# Nanobody design against a bacterial HEPN domain protein

Target, a bacterial HEPN domain protein: MSEQVEKWLLKAEHDLIVARNESKIEGAPTDVICFHCQQAVEKYLKAFLTHHQVDMRRTHNIAELLTLCIEKDRDFEELKKRRIYELTIYAVQVRYPDDFYIPSPEETTEALTMAEYTRAFVMRKLS

Starting nanobody (both chains are numbered sequentially): EVQLVESGGGLVQAGGSLRLSCVASGITPPLLAAAWYRQPPGNERDWVATIWLDKTQYADSVKGRFTVSRDNAKNTLYLQMNSLEPEDTATYYCWDYIEKIWGQGTLVTVSS

Folding the sequences together gives this model.
């Protein structure tokens, strides 16, 4: 496993650790939890693409990363069926107060589930 | 190449209806977090409505009259505008929060 792949995985693990820890705190901000879920998933996909030496400098969202992953390994269609690309909304920065989006507890639980599933999926592919 | 193209604007009498479309290309999947804005003649661009996955939000001035929706199969965002008023006259723009791009706009003119 290359040094660059290990760096992506380490950064993804840090994001997921933050998301897990914040989810245990009463009153924790759900937007922050979901943001870190999004960040973790993005970095796990980048680890896979880096392992396969895919140029992704112009790719900036989970849907585009996932399309590239599917081209390398059709099993990644399973992540698309689970709609993990929807996590991208949690990385959006709003321009106006009325555009601000706060995830529900149910959406937060789903974001964590997607992030954990993606981690397990990618780690199996890299082993 | 990522593009948003609005259509459906035109001249309509007060009390009338129009449906605007915003077709996205080069985005996969498009318009997960997207909005309609409008720019009245000589004024700044004002927020109209936003869709966040399956949730919608509206400016107070359009609540109950306008409906935003998305057709994922067609990569299209819609704005259904009912009970139009002369104050709704503006160029309407589509915005994608993820790709951070604007469409070129479609003009709506509401005559009394």
């Amino acid at each position: 496993m290359s040094e660059q792949v290990e760096k992506w995985l380490l950064k993804a693990e840090h994001d997921l650790i933050v998301a897990r820890n914040e989810s245990k705190i009463e009153g924790a901000p759900t937007d922050v939890i979901c943001f870190h879920c999004q960040q973790a998933v993005e970095k796990y996909l980048k680890a896979f693409l880096t392992h396969h030496q895919v140029d992704m400098r112009r790719t900036h969202n989970i849907a585009e990363l996932l399309t590239l992953c599917i081209e390398k390994d059709r099993d990644f269609e399973e992540l698309k069926k689970r709609r993990i690309y929807e996590l991208t909304i949690y990385a959006v920065q709003v321009r106006y107060p009325d555009d601000f989006y706060i995830p529900s507890p149910e959406e937060t639980t789903e974001a964590l589930t997607m992030a954990e599933y993606t981690r397990a999926f990618v780690m199996r592919k890299l082993s | 190449e990522v593009q948003l193209v609005e259509s459906g604007g035109g001249l309509v009498q007060a009390g009338g209806s129009l449906r605007l479309s915003c077709v996205a290309s080069g985005i996969t999947p498009p318009l997960l977090a997207a909005a309609w804005y409008r720019q009245p003649p000589g004024n700044e661009r004002d927020w109209v409505a936003t869709i966040w996955l399956d949730k919608t939000q509206y400016a107070d001035s359009v609540k109950g009259r306008f409906t935003v929706s998305r057709d994922n199969a067609k990569n299209t965002l819609y704005l259904q505008m009912n009970s139009l008023e002369p104050e709704d006259t503006a160029t309407y723009y589509c915005w994608d929060y993820i790709e951070k791009i604007w469409g070129q706009g479609t003009l709506v003119t509401v005559s009394s």

Every structure and effect reported here comes from computational prediction, not from measurement.

## 1. A33V/W52L/Y97R

When A33V/W52L/Y97R is applied to the starting design, predicted binding weakens sharply. In the starting binder, Trp52 (CDR2) and Tyr97 (CDR3) both lie against target Val92 and Asp99, with Tyr97 hydrogen-bonding to the aspartate, while Ala33 (CDR1) only grazes the target. The mutant has no reliable placement, so its contacts cannot show which mutation matters.

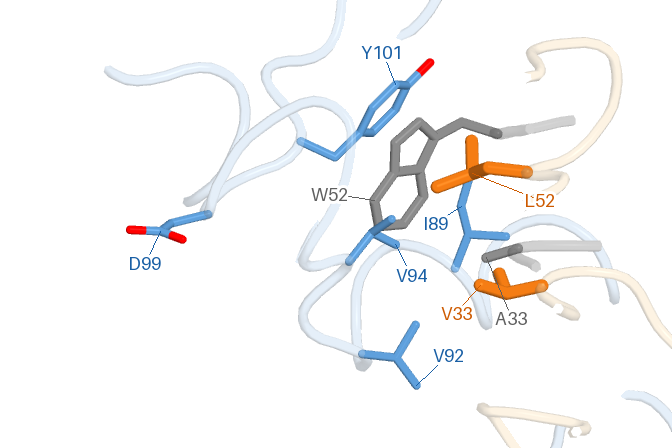
W52L and A33V near target Ile89, Val92 and Tyr101, with old side chains gray, new ones orange and target residues blue. Each close-up shows one of several predicted models, with close polar atoms joined by dashes; the text counts only contacts that most of the models share.

## 2. A33L/Y97F

What A33L/Y97F produces is much weaker predicted binding, with no dependable model of the complex. Phenylalanine lacks the hydroxyl of binder Tyr97, and leucine may crowd the space beside target Ile89 and Val92. Neither effect is isolated.

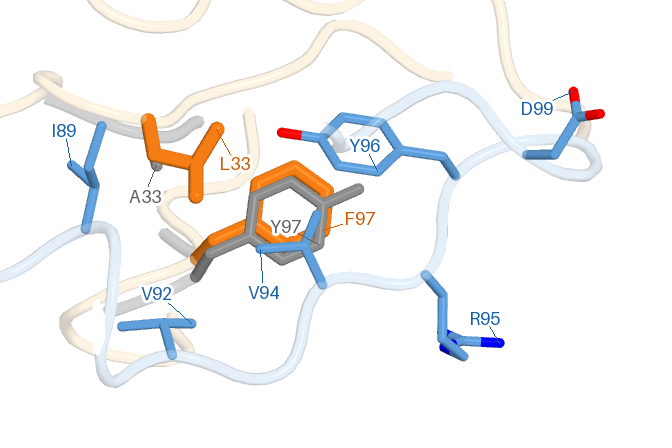
Y97F and A33L beside target Ile89, Val92 and Asp99.

## 3. L32Y/L53M/Q57I

The bottom line on L32Y/L53M/Q57I is far poorer predicted binding. Binder Leu53 (CDR2) rests on Glu86 and Ile89 of a target helix, which Leu32 (CDR1) brushes, and Gln57 (CDR2) skims the target's Asp99 loop. A tyrosine might not fit against that helix, but the mutant's position is too uncertain to tell.

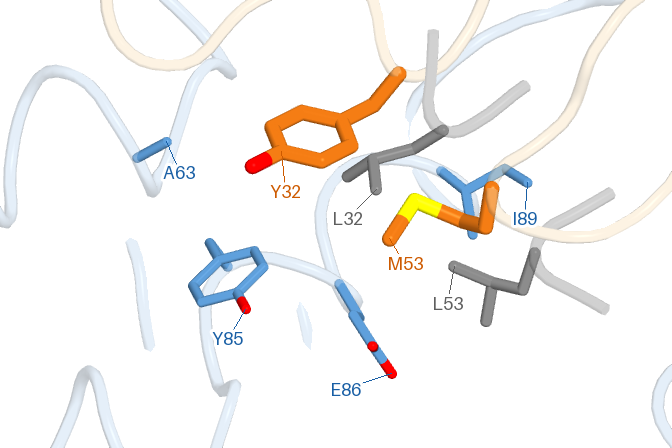
L32Y and L53M with target Tyr85, Glu86 and Ile89.

## 4. A33G/L53M/Y97N/I98L

In the model, A33G/L53M/Y97N/I98L seems to diminish affinity greatly. It replaces three of the binder's packing residues, including Ile98 (CDR3), which sits on target Thr88. No credible arrangement emerges, and the loss cannot be assigned to one mutation.

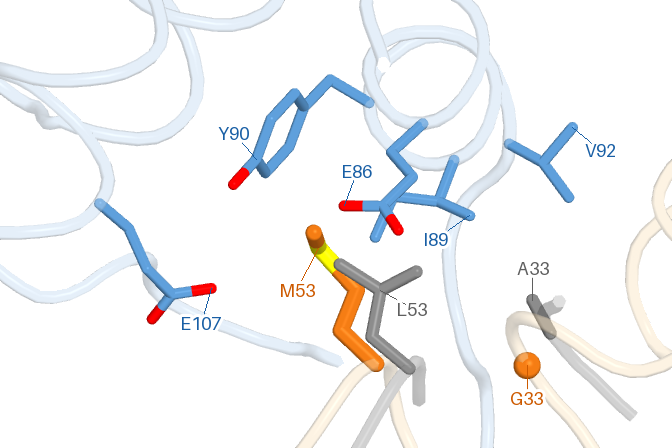
L53M and A33G near target Glu86, Ile89 and Val92.

## 5. T28H

With T28H, the modelled complex seems about as tightly bound as before. Binder Thr28 (CDR1) makes only glancing contact with target Asn61, Ala63 and Glu64, and histidine merely brushes Ala63. This edge position probably contributes little, and the starting design remains the running best.

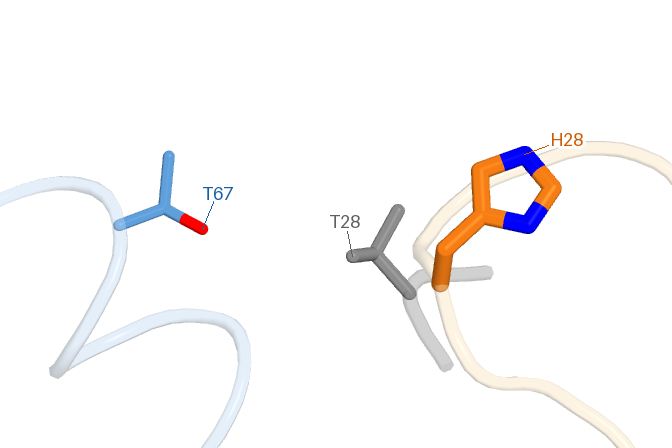
T28H beside target Thr67.

## 6. L32F/L53F/I98W/E99K

Under L32F/L53F/I98W/E99K, predicted affinity drops steeply. Binder Glu99 (CDR3) hydrogen-bonds to target Asn61 but lies near the like-charged Glu64, so lysine looks chemically reasonable. Any benefit may be swamped by three bulky rings introduced along the target's Ile89 helix, though there is no trustworthy structure to confirm this.

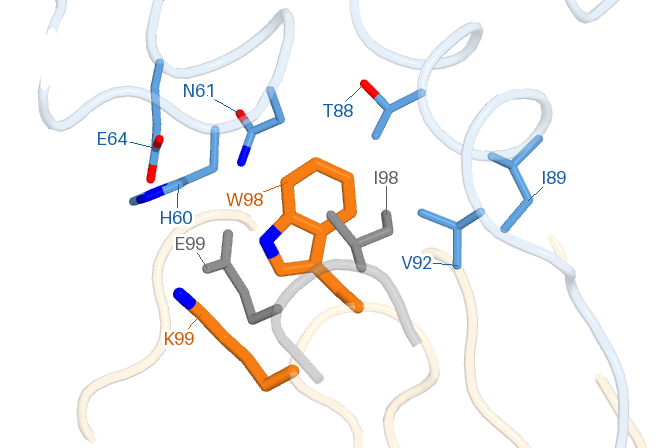
I98W and E99K near target Asn61, Glu64 and Thr88.

## 7. P29H/Y97N

When P29H/Y97N is applied, predicted binding should persist roughly unchanged. Binder His29 (CDR1) keeps the proline's contact with target Ala63 but loses Tyr85, which binder Pro30 picks up, while Leu32 settles onto target Glu86 and Ile89. Binder Asn97 stays on target Val92 and trades the Asp99 hydrogen bond for one to the Gln93 backbone.

Tyrosine is therefore replaceable here, and Y97N alone is unlikely to explain mutant 4. Neither mutation is carried forward.

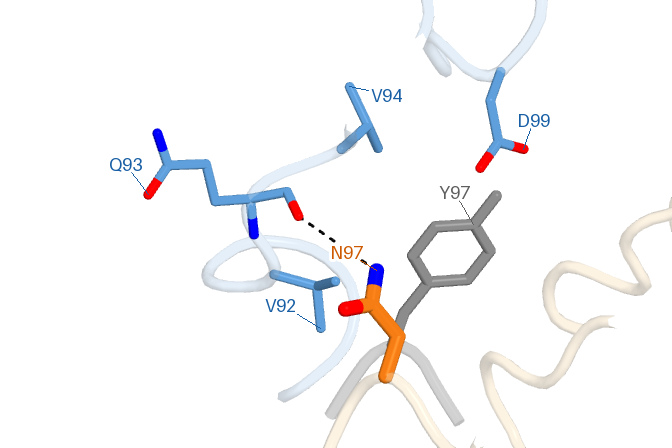
Y97N among target Val92, Gln93 and Asp99.

## 8. T50S

What T50S produces is tighter predicted binding. Binder position 50 (CDR2) only grazes target Asp99 as either threonine or serine, so the contacts do not explain the gain. Dropping a methyl group while keeping the hydroxyl may leave more room for the target loop. This mutant becomes the running best.

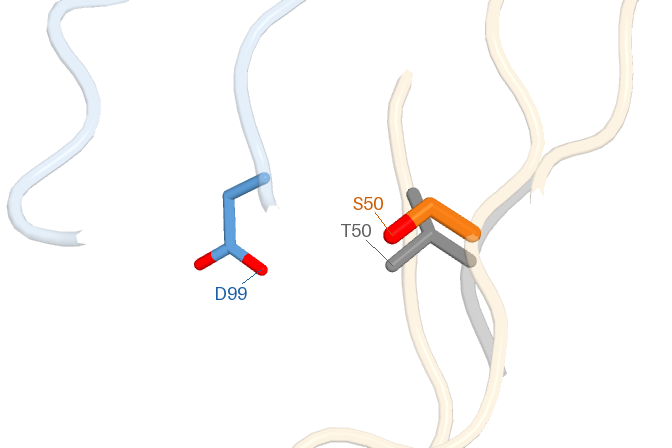
T50S next to target Asp99.

## 9. W52F

The bottom line on W52F is poorer predicted binding. In the running best, binder Trp52 spans target Ile89, Val92, Val94 and Tyr101, whereas phenylalanine holds only Tyr101. Giving up that hydrophobic contact with no compensating change elsewhere is the likely cost, and the mutation is dropped.

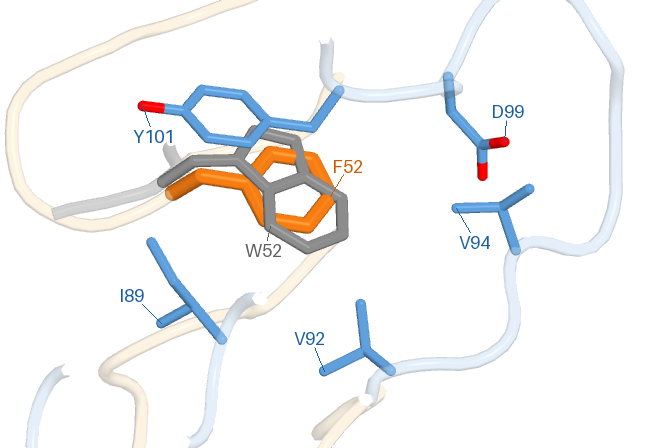
W52F facing target Ile89, Val92, Val94 and Tyr101.

## 10. L53W/Y97K/I98W

L53W/Y97K/I98W is predicted to diminish affinity severely, leaving no convincing placement. Two tryptophans replace the binder's aliphatic contacts with target Glu86, Thr88 and Ile89, and a lysine replaces the ring on Val92. Crowding or a buried charge could be responsible.

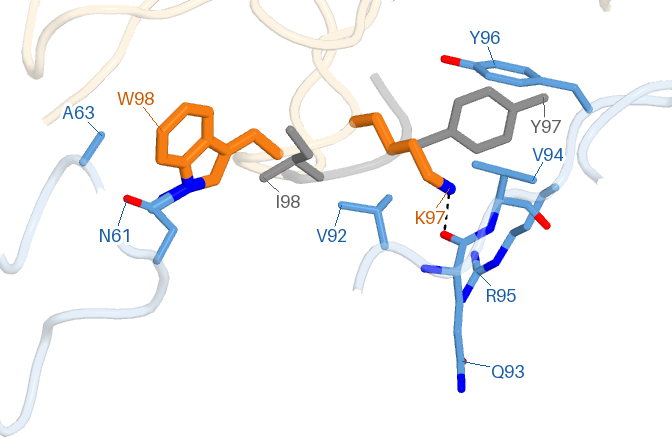
Y97K and I98W near target Asn61, Val92 and Arg95.

## 11. L32G/L53I/K55N/I98D

With L32G/L53I/K55N/I98D, the modelled complex seems far more loosely bound. Binder Lys55 (CDR2) lies along target Tyr101 and forms a salt bridge with Glu107, which asparagine cannot do. Aspartate also puts a charge where binder Ile98 meets target Thr88. Both are plausible liabilities, but no dependable structure separates the four mutations.

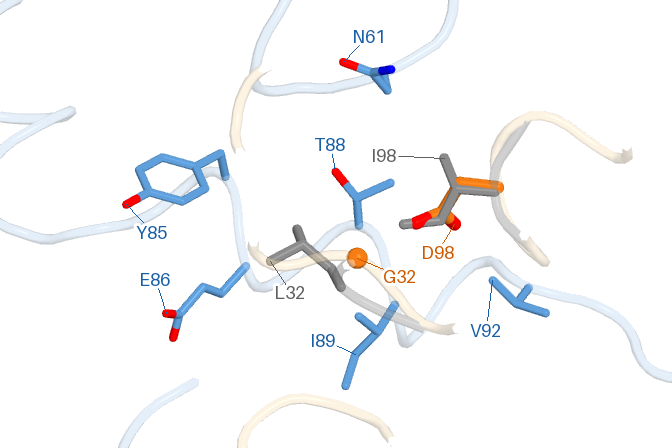
I98D and L32G, overlaid on the earlier design's pose, near target Tyr85, Thr88 and Ile89.

## 12. A33V/L53I/Y97L

Under A33V/L53I/Y97L, predicted affinity falls a long way, and the binder's position is again unresolved. Binder Ala33 now packs against target Ile89, so even valine may be too large. However, Leu53 also changes shape, and leucine at binder position 97 offers no side-chain hydrogen bond.

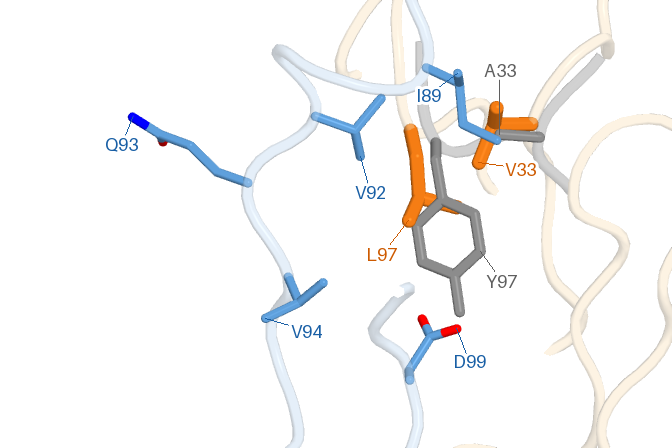
Y97L and A33V beside target Ile89, Val92 and Asp99.

## 13. S50F/K55R/I98P

When S50F/K55R/I98P is applied, predicted binding weakens greatly. Binder Phe50 gains contact with target Val94, Tyr96 and Tyr101, but the nanobody shifts, and its Trp52 and Tyr97 both leave target Val92. Binder Arg55 hydrogen-bonds to target Tyr101 without the Glu107 salt bridge, and Pro98 loses the packing on target Thr88. The new aromatic contacts apparently cannot offset these losses, and T50S remains the running best.

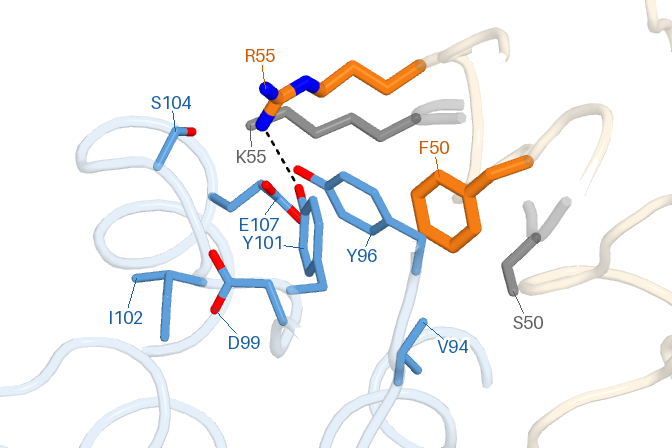
K55R and S50F with target Tyr96, Tyr101 and Glu107.

## 14. A34M/Q57K

What A34M/Q57K produces is essentially unaltered predicted binding. Binder position 34 (CDR1) has no consistent target contact before or after. Binder Lys57 keeps the glutamine's hydrogen bond to the target Phe100 backbone and adds one to the Asp98 backbone, while CDR1 contacts reshuffle around target Ala63 and Tyr85. An exposed hydrogen bond may add little because water competes for it, and the pair is not kept.

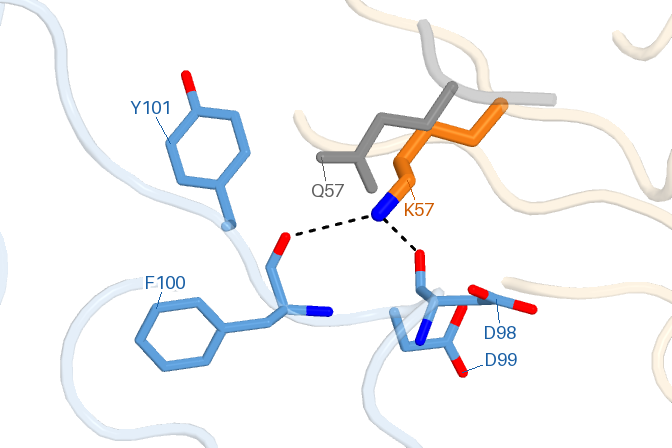
Q57K beside target Asp98, Asp99 and Phe100.

## 15. T28N/L53K

The bottom line on T28N/L53K is improved predicted binding. Binder Lys53 gives up the leucine's contact with target Ile89 but stays against Glu86 and forms a salt bridge with it. Binder Leu32 now covers target Glu86 and Ile89, Asn28 gains a backbone hydrogen bond to target Asn61, and Ser50 hydrogen-bonds to target Asp99.

Charge pairing plausibly helps, although neither mutation is tested alone. Both join T50S in the running best.

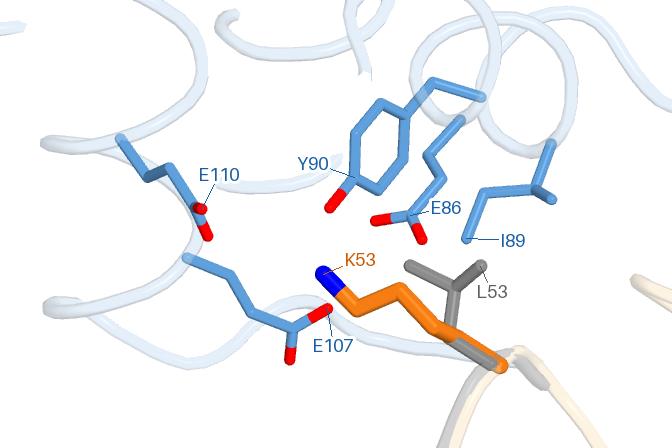
L53K near target Glu86 and Ile89.

## 16. P29G/W52V/K53L/Q57K

In the model, P29G/W52V/K53L/Q57K seems to enhance affinity. Binder Lys57 now packs against target Tyr96 and forms a salt bridge with Asp99. The restored Leu53 gives up the Glu86 salt bridge and regains target Ile89. Binder Gly29 releases target Tyr85 to Pro30, while Asn28 exchanges its hydrogen bond for packing on target Ala63 and Glu64.

Binder Val52 keeps only target Tyr101, much as phenylalanine did in mutant 9, so the accompanying changes may compensate. Since Q57K brought no gain in mutant 14, the benefit probably depends on the combination. All four mutations enter the running best.

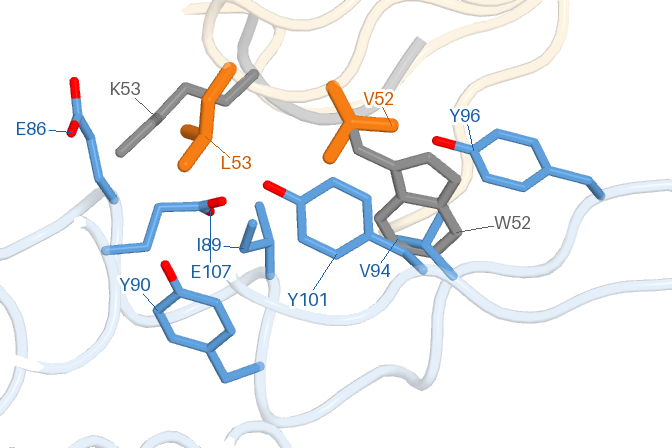
W52V and K53L with target Glu86, Ile89 and Tyr101.

## 17. N28G

With N28G, the modelled complex seems about as tightly bound. Glycine reduces binder Asn28's packing on target Ala63 and Glu64 to a light touch. As in mutant 5, this side chain appears to matter little, and the running best is unchanged.

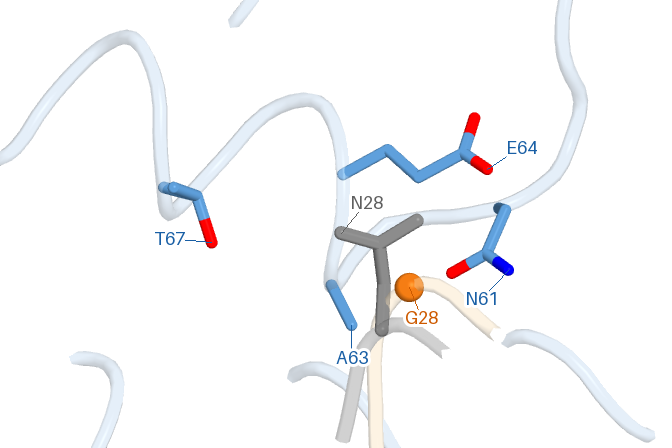
N28G near target Asn61, Ala63, Glu64 and Thr67.

## 18. N28T/I98V/E99Y

Under N28T/I98V/E99Y, predicted affinity goes up. Binder Tyr99 keeps the hydrogen bond to target Asn61 and adds one to Glu64, so a neutral donor replaces an acid beside an acidic residue. Binder Val98 retains target Thr88 but loses Val92, Thr28 keeps the asparagine's contacts, and Val52 gains target Ile89.

E99Y offers the clearest chemical rationale, though its share is not isolated. All three mutations are kept.

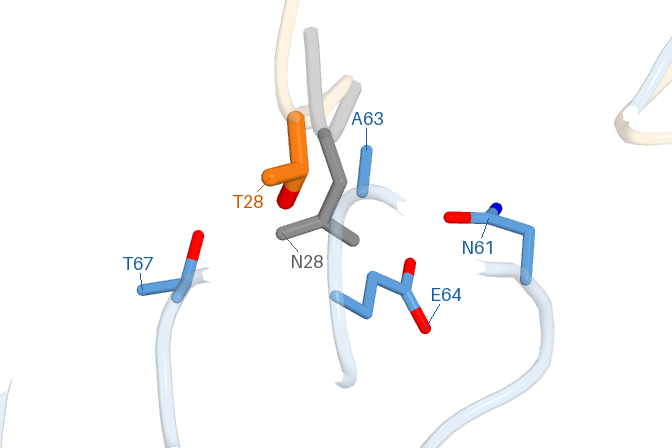
N28T beside target Asn61, Ala63 and Glu64.

## The resulting design

Mutant 18 is the overall best, with a confidently modelled interface and much stronger predicted binding than the starting design. Its net mutations are P29G/T50S/W52V/Q57K/I98V/E99Y.

Final nanobody: EVQLVESGGGLVQAGGSLRLSCVASGITGPLLAAAWYRQPPGNERDWVASIVLDKTKYADSVKGRFTVSRDNAKNTLYLQMNSLEPEDTATYYCWDYVYKIWGQGTLVTVSS

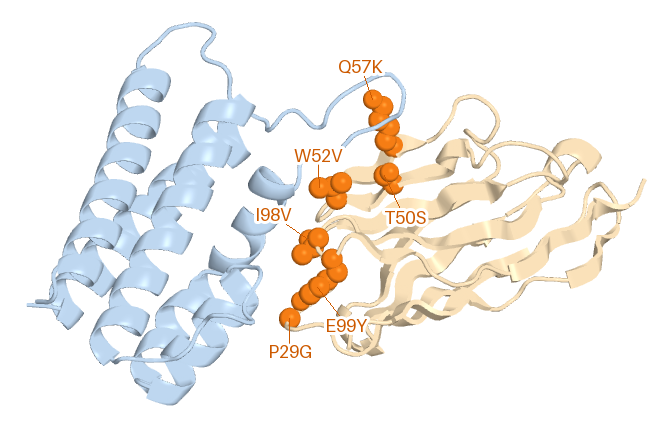
The final complex, with the target pale blue, the binder pale orange and side chains that differ from the start as orange spheres.

## What the predictions favor

On the target helix carrying Tyr85, Glu86, Thr88 and Ile89, the predictions favor modest hydrophobic side chains: binder Pro30, Leu32, Val52, Leu53 and Val98. Lysine at binder position 53 is also compatible, pairing with target Glu86.

The target loop from Val94 to Tyr101 is met by binder Trp47 (framework) on Tyr96 and Pro97, and by Tyr97, which packs on Val94 and hydrogen-bonds to the Arg95 backbone. Serine at binder position 50 is the only mutation predicted to help on its own.

The target's acidic residues suit positive charges or hydrogen-bond donors: binder Lys55 for Glu107, Lys57 for Asp99, and Tyr99 for Glu64 and neighboring Asn61. Both lysines also lie against target tyrosines. Binder position 28 tolerates varied side chains.

The predictions argue against shrinking binder Trp52 without other changes. They also discourage replacing Ala33 or Lys55, or placing large rings at binder positions 32, 50, 53 and 98, although these warnings come only from combined mutations.